The target was the ATP synthase epsilon chain from Candidatus Paceibacterota.

Target sequence: MKTFSLKIISQERELLDKPVQSLSVPGEDGELTILANHAALLSRLQMGELKYIANGVETSMVISRGFLSCSHENEVLVIADTAIEARELSVKKAQEAIEAAKKQILSSNKLEEQIQAEASLRLAMIELKVAKRSL

Starting nanobody binder, numbered sequentially along the chain: QVQLVESGGGLVQAGGSLRLSCGASGTSSTFEFEGWYRQASGKQRELVASIFSDGITIYADSVKGRFTISRDNAKNTVYLQMNSLKPEDTAVYYCKALVDERWGIYLYWGQGTQVTVSS

A model of the two together, with the target as the first chain:
């Protein structure tokens, strides 16, 4: 099975650096799937679920917004503000994050703060959805 | 693919009432958060009212007591009842929804409906 190099970086920490068979990411305009010998590509990423297959095993991560860079040299870089593997997610913590985000929306009176609180709500809901699927 | 369609806008005299509707099509997915935003000419878009799937509601201070948001889950429709309308309520009103879909949680906006309140 053909592979490409995948590196995932969050908050200046390298979370992953290994060959993978495929990568699916939440692109700005929809889901993108990257395979070996892909074209060069730059894309903004929205928050969502990232999936990769390495050695026939699928791994999921929840990422915040970020960027995808695919080089001509079969190298793929994902940079995200936050990233967490599905197995590290907790239903309880995700539910708490949802309630915290709702409280932030309720207390906000500035558009920028409301937008940030709504983004936090969406991210927590994605985390809950992924955490529940891992049960 | 979800599509949000607003209706119920129009021209109304100050002190009058309008009821906006936001219908959703193209999904059987669960809505977690829906809201109404408005944008007056030359101003930033602002939150008017929101409703969560658990029934919690949020209102901007400028509309509290005059506007009521509600949801009919069977019809996949969110309503904004606007009473005691003022000229400063004149704006394009947008529906927004956060939808739980197979591949993720997505945010959708409607196209907007004009509300004009004459003095």
């Amino acid at each position: 099975m053909k592979t490409f190099s995948l590196k995932i970086i969050s908050q200046e920490r390298e979370l992953l650096d290994k060959p993978v068979q495929s990568l699916s990411v939440p692109g700005e305009d929809g889901e993108l799937t990257i395979l070996a010998n892909h074209a060069a590509l730059l894309s903004r990423l929205q928050m969502g679920e990232l999936k990769y297959i390495a050695n026939g095993v699928e791994t999921s991560m929840v990422i915040s917004r970020g960027f995808l860079s695919c080089s001509h040299e079969n190298e793929v870089l994902v940079i995200a503000d936050t990233a967490i593997e599905a197995r590290e997610l907790s239903v309880k913590k995700a539910q708490e994050a949802i309630e915290a985000a709702k409280k932030q929306i309720l207390s906000s009176n500035k558009l920028e703060e409301q937008i940030q609180a709504e983004a936090s709500l969406r991210l927590a809901m994605i985390e809950l959805k992924v955490a529940k699927r891992s049960l | 693919q979800v599509q949000l369609v607003e209706s119920g806008g129009g021209l109304v005299q100050a002190g009058g009432s309008l009821r906006l509707s936001c219908g959703a099509s193209g999904t059987s997915s669960t809505f977690e958060f829906e809201g109404w935003y408005r944008q007056a000419s030359g101003k930033q878009r602002e939150l008017v009212a929101s409703i969560f799937s658990d029934g919690i509601t949020i209102y901007a201070d400028s509309v509290k007591g005059r506007f009521t948001i509600s949801r009919d889950n069977a019809k996949n429709t969110v309503y904004l009842q606007m009473n005691s309308l003022k000229p400063e309520d004149t704006a394009v009103y947008y529906c927004k929804a956060l939808v739980d879909e197979r591949w993720g949680i997505y945010l959708y906006w409607g196209q907007g409906t004009q509300v004009t309140v004459s003095s």

All structures and binding outcomes described here were computed, not measured in an experiment.

Round 1 combined four binder mutations: p.Glu32His, p.Phe52Arg, p.Asp54Glu and p.Ile58Leu. Glu32 had contacted target Met125, Phe52 target Lys102, Ile105 and Leu121, and Ile58 target Ile105 and Leu106, while Asp54 had formed a salt bridge with target Lys102. The predicted effect on binding was strongly unfavorable, and the starting sequence remained the working design. The variant could not be placed reliably. Arginine may have been unsuited to a hydrophobic patch beside a lysine, although no mutation was isolated.

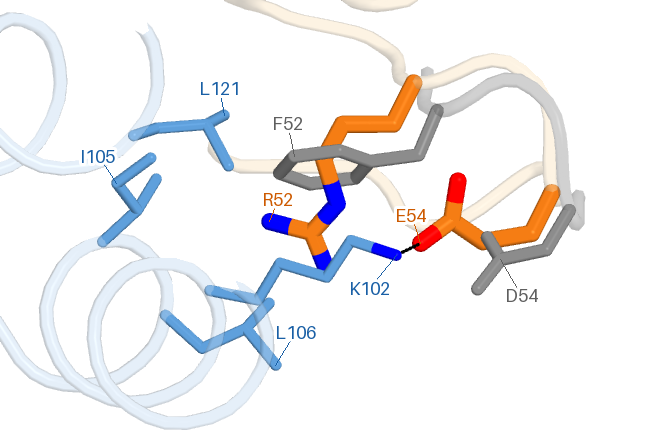
Close-up of p.Phe52Arg and p.Asp54Glu, with old side chains gray, new ones orange, and target Lys102, Ile105, Leu106 and Leu121 blue. Each close-up shows one of several predicted models, with close polar atoms joined by dashes; the description keeps to bonds found in a majority of the models.

Round 2 paired p.Lys96Leu with p.Ile105Trp in CDR3. Lys96 had formed a salt bridge with target Glu118, and binder Ile105 had rested against target Arg122, Met125 and Ile126. The binder's predicted hold was far weaker, and both mutations were dropped. No dependable binding geometry emerged. Loss of the charge pair, crowding by tryptophan, or both could have been responsible.

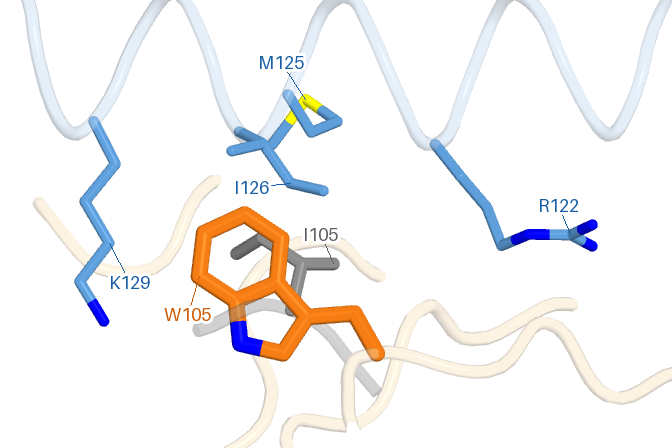
Mutation p.Ile105Trp with target Arg122, Met125, Ile126 and Lys129.

Round 3 tested p.Ile58Asn in CDR2, where isoleucine had contacted target Ile105 and Leu106. The change was predicted to enhance affinity and entered the working design. Asn58 retained only the Leu106 contact, the binder shifted, and its Phe52 also reached target Leu106. The repositioning may have helped, but the contacts did not clearly explain the gain.

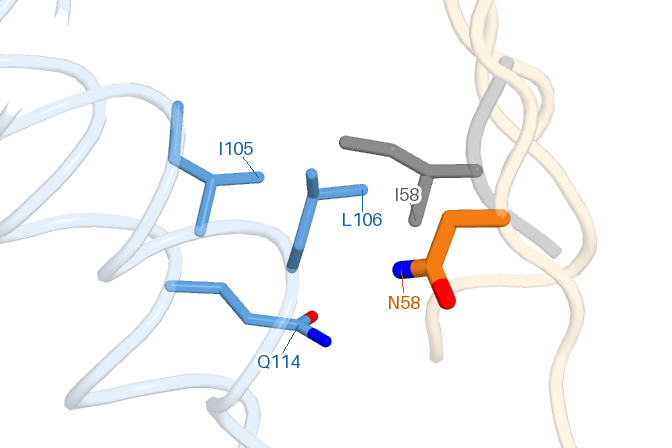
Mutation p.Ile58Asn with target Ile105, Leu106 and Gln114.

Round 4 introduced p.Tyr106Asp and p.Leu107Phe in CDR3. Tyr106 had only grazed target Arg122, and Leu107 had made no consistent contact. The variant was predicted to bind better, and both mutations were carried forward. Asp106 formed a salt bridge with target Arg122, while Phe107 lay against target Glu118 and Arg122. Binder Glu32 and Gln44 also gained contacts with target Leu121 and Leu111, respectively. Charge pairing and aromatic packing around the same arginine plausibly complemented each other.

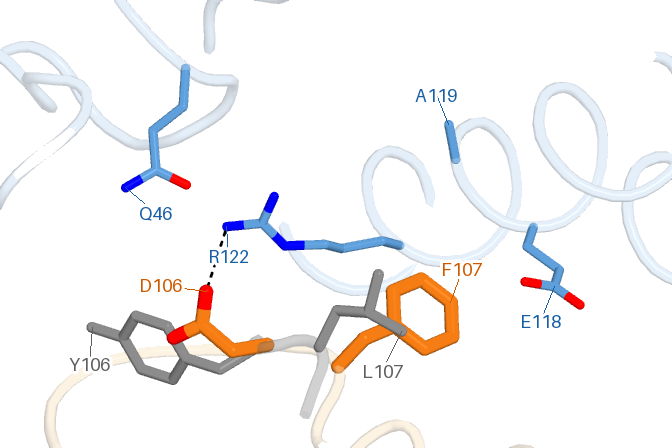
Mutations p.Leu107Phe and p.Tyr106Asp with target Gln46, Glu118, Ala119 and Arg122.

Round 5 applied p.Phe107Leu, replacing the ring that lay on target Glu118 and Arg122. Against the working design, this was predicted to give a poorer binder, so Phe107 stayed. Leucine made no lasting contact, and among other shifts, binder Glu32 and Phe33 lost target Leu121. This single reversion supported a contribution from the ring itself, probably through its greater reach and flat surface.

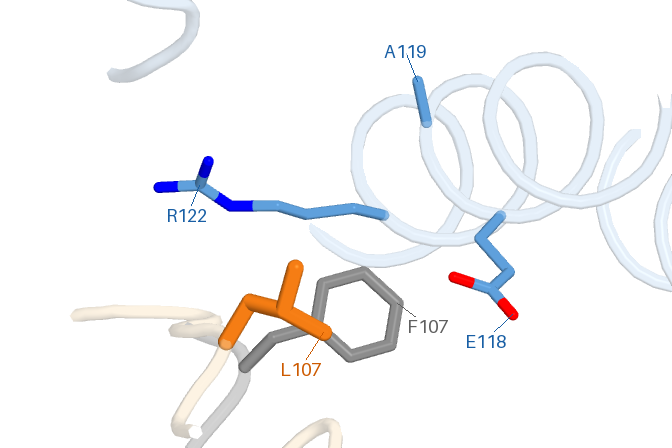
Mutation p.Phe107Leu with target Glu118, Ala119 and Arg122.

Round 6 tested p.Trp103Thr at a CDR3 position without consistent target contact. The modelled binder held the target about as firmly, and the working design was unchanged. Threonine likewise did not engage the target, suggesting that this side chain mattered little to the interface.

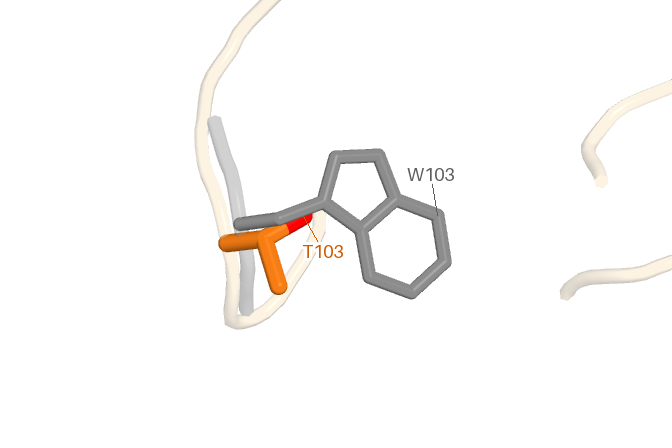
Mutation p.Trp103Thr, with no target residue near enough to be drawn.

Round 7 combined p.Thr57Leu, p.Leu98Glu, p.Gly104Tyr and p.Ile105Met. Thr57 and Gly104 had brushed target Leu106 and Lys129, respectively. Leu98 had contacted target Leu121, Arg122 and Met125, and binder Ile105 had lain against target Met125, Ile126 and Lys129. The computed effect on binding was strongly unfavorable, and the set was discarded. No reliable complex was obtained. A carboxylate at the largely nonpolar site of Leu98 was one possible cause.

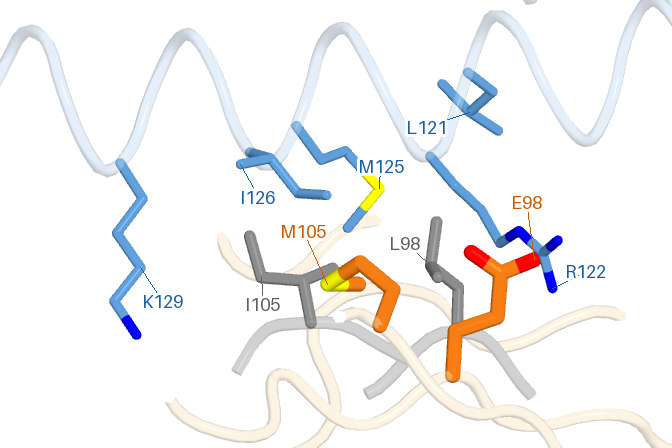
Mutations p.Ile105Met and p.Leu98Glu with target Leu121, Arg122, Met125, Ile126 and Lys129.

Round 8 combined p.Phe33Tyr, p.Ile56Thr, p.Val99Ile and p.Glu101Thr. Phe33 in CDR1 had contacted target Ile105, Glu118 and Leu121, and Ile56 target Leu106. Val99 had lacked a steady partner, while Glu101 had made a backbone hydrogen bond to target Lys129. The binder's predicted hold was stronger, and all four were retained. Tyr33 and Thr56 preserved the earlier packing and added hydrogen bonds to target Glu118 and Lys102, respectively. Ile99 remained unengaged, Thr101 only grazed target Lys129, and binder Glu32 lost contacts with target Lys102 and Leu121. The two new hydrogen bonds may have outweighed those losses, although neither was tested alone.

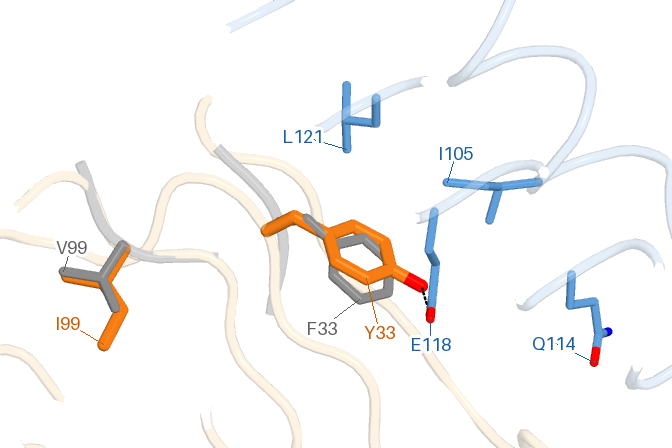
Mutations p.Phe33Tyr and p.Val99Ile with target Ile105, Gln114, Glu118 and Leu121.

Round 9 introduced p.Ser50Trp, p.Phe52Asn, p.Lys96Tyr and p.Asp106Val. Ser50 had lightly touched target Ile105, and Phe52 had covered target Lys102, Ile105 and Leu106. Lys96 and Asp106 had paired with target Glu118 and Arg122. The combination was predicted to reduce affinity sharply and was not kept. Its placement was uncertain, plausibly because two salt bridges and an aromatic contact were removed together.

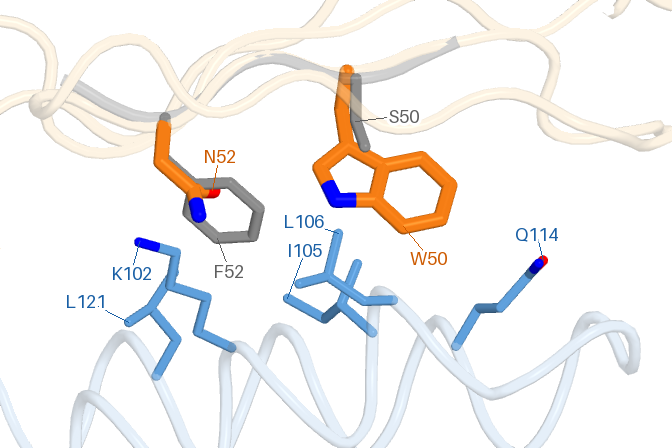
Mutations p.Phe52Asn and p.Ser50Trp, overlaid on the earlier design's pose, with target Lys102, Ile105, Leu106, Gln114 and Leu121.

Round 10 paired p.Tyr33Phe with p.Asn58Leu. Tyr33 had hydrogen-bonded to target Glu118, and Asn58 had contacted target Leu106. The variant was predicted to bind worse and was set aside. Phe33 kept target Ile105 and Leu121 but lost Glu118. Leu58 added target Ile105, while binder Phe52 lost target Leu106 and Thr56 lost its hydrogen bond. Either the missing hydroxyl or an altered seating of CDR2 could have accounted for the decline.

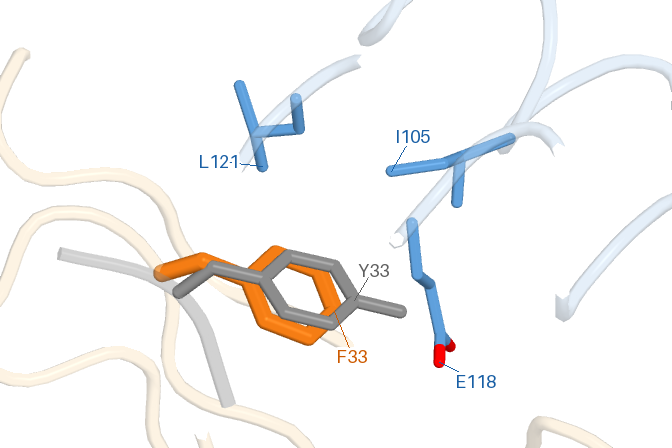
Mutation p.Tyr33Phe with target Ile105, Glu118 and Leu121.

Round 11 paired p.Asp54Thr with p.Phe107Trp. Asp54 had bridged to target Lys102 near the like-charged target Glu99, and Phe107 had contacted target Glu118 and Arg122. Against the working design, the pair was predicted to give a poorer binder and was dropped. Thr54 made no regular contact. Trp107 added target Leu121 and a hydrogen bond to the backbone of target Glu118, but binder Tyr33 lost that glutamate. The larger ring's gains apparently did not offset the losses at positions 33 and 54.

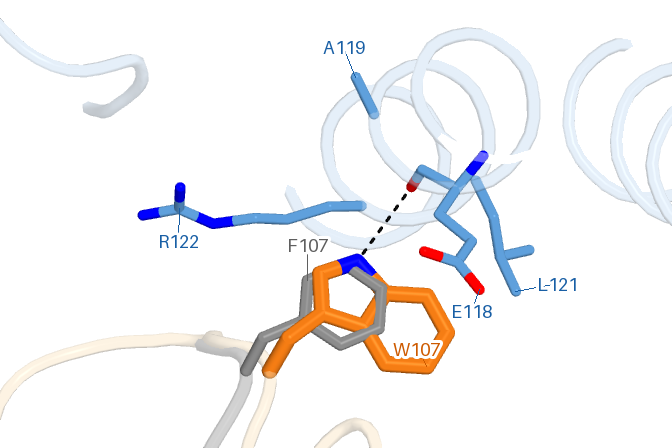
Mutation p.Phe107Trp with target Glu118, Ala119, Leu121 and Arg122.

Round 12 tested p.Asp54Glu, lengthening the acidic side chain paired with target Lys102. The modelled binder held the target about as firmly, and Asp54 was kept. Glu54 preserved the salt bridge and avoided target Glu99, but binder Thr56 lost its contacts with Lys102. These effects may have cancelled out.

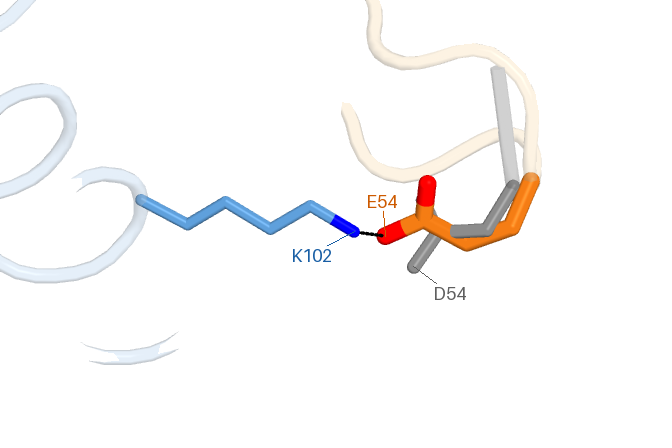
Mutation p.Asp54Glu with target Lys102.

Round 13 introduced p.Asp54Phe and p.Leu98Phe, replacing the partner of target Lys102 and a leucine seated on target Leu121 and Arg122. The predicted effect on binding was strongly unfavorable, and neither was adopted. No trustworthy arrangement was found. Removal of the salt bridge and excess bulk at position 98 were both possible causes.

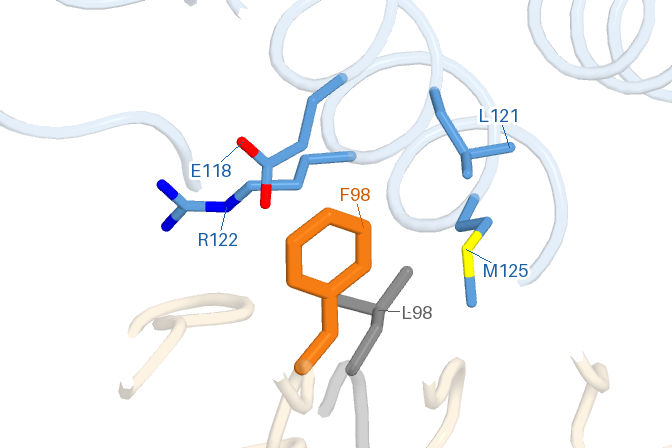
Mutation p.Leu98Phe with target Glu118, Leu121, Arg122 and Met125.

Round 14 combined p.Tyr33Pro and p.Ser50Arg. Tyr33 had engaged target Ile105, Glu118 and Leu121, whereas Ser50 had scarcely reached target Ile105. The binder's predicted hold was weaker, leaving the working design unchanged. Pro33 retained only target Leu121, while Arg50 contacted target Ile105 and formed a salt bridge with target Glu118. Binder Tyr37 and Gln44 lost target Leu111. The new charge pair seemingly could not replace the tyrosine and framework contacts.

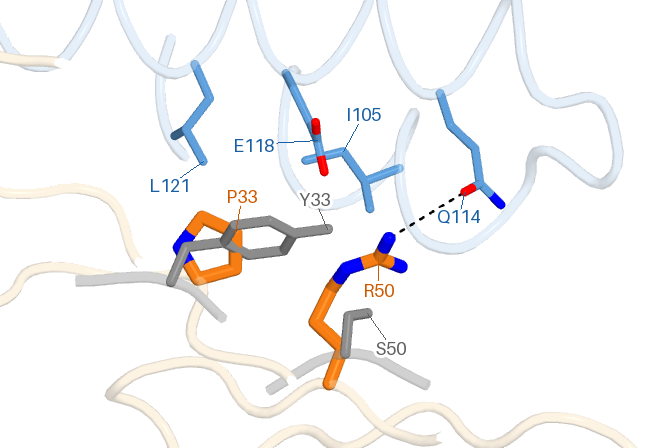
Mutations p.Tyr33Pro and p.Ser50Arg with target Ile105, Gln114, Glu118 and Leu121.

Round 15 applied p.Asp54Gly, p.Lys96Pro, p.Asp100Phe and p.Asp106Glu. The original residues had formed salt bridges with target Lys102, Glu118, Lys129 and Arg122, respectively. The set was predicted to reduce affinity greatly and was rejected. The binder's position could not be established. Three of these charges were gone, and proline may also have distorted the base of CDR3.

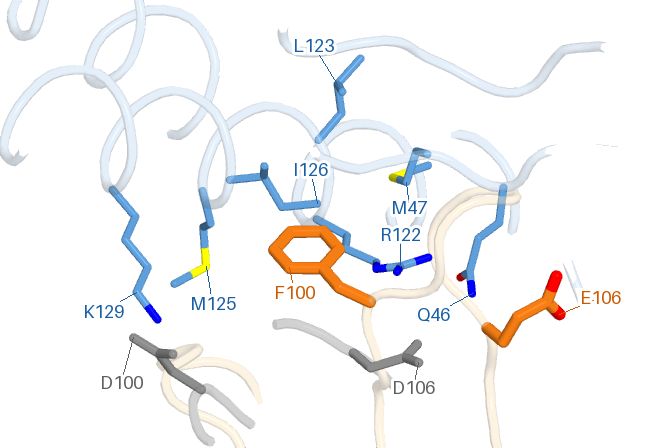
Mutations p.Asp100Phe and p.Asp106Glu, overlaid on the earlier design's pose, with target residues including Arg122, Met125, Ile126 and Lys129.

Round 16 tested p.Phe52Leu, where the ring had spanned target Lys102, Ile105 and Leu106. The variant was predicted to bind worse, so Phe52 stayed. Leu52 reached only target Lys102, binder Thr56 lost its hydrogen bond, and binder Tyr37 and Gln44 lost target Leu111. Leucine was probably too small to cover this patch.

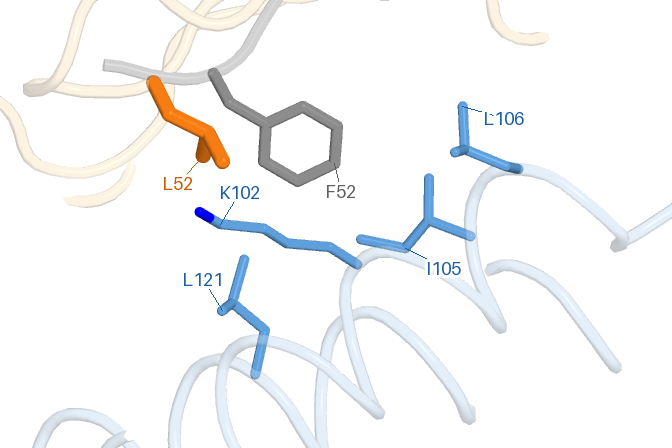
Mutation p.Phe52Leu with target Lys102, Ile105, Leu106 and Leu121.

The best design overall, reached in round 8, carried p.Phe33Tyr, p.Ile56Thr, p.Ile58Asn, p.Val99Ile, p.Glu101Thr, p.Tyr106Asp and p.Leu107Phe. It was predicted to bind far better than the starting nanobody, with a confidently modelled interface.

Final sequence: QVQLVESGGGLVQAGGSLRLSCGASGTSSTFEYEGWYRQASGKQRELVASIFSDGTTNYADSVKGRFTISRDNAKNTVYLQMNSLKPEDTAVYYCKALIDTRWGIDFYWGQGTQVTVSS

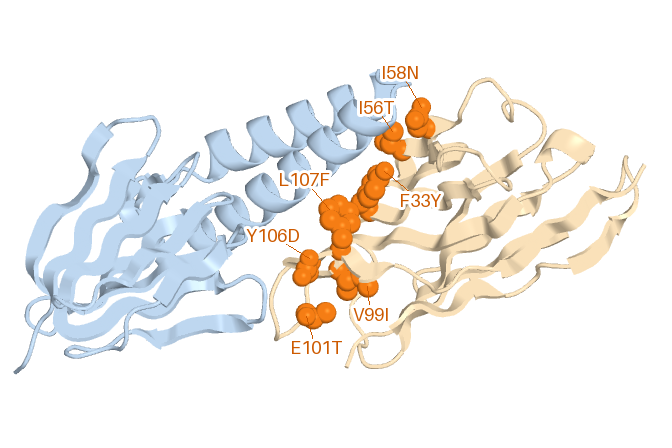
The final complex, with the target pale blue, the binder pale orange, and side chains differing from the start as orange spheres.

Overall, the predictions favored a binder that covered the target's nonpolar helical surface and paired with its charges. Single mutations supported phenylalanine over leucine at binder position 52, against target Lys102, Ile105 and Leu106, and at 107, against target Glu118 and Arg122. They also supported asparagine over isoleucine at 58, and showed tolerance for glutamate at 54 and threonine at 103.

Less directly, combined mutations favored hydroxyl-bearing Tyr33 and Thr56, aliphatic Leu98 and Ile105, and four charged binder residues: Asp54, Lys96, Asp100 and Asp106, facing target Lys102, Glu118, Lys129 and Arg122, respectively. The predictions disfavored variants that removed those charge pairs, lost the aromatic rings at binder positions 33, 52 or 107, or placed charge or extra bulk at 98.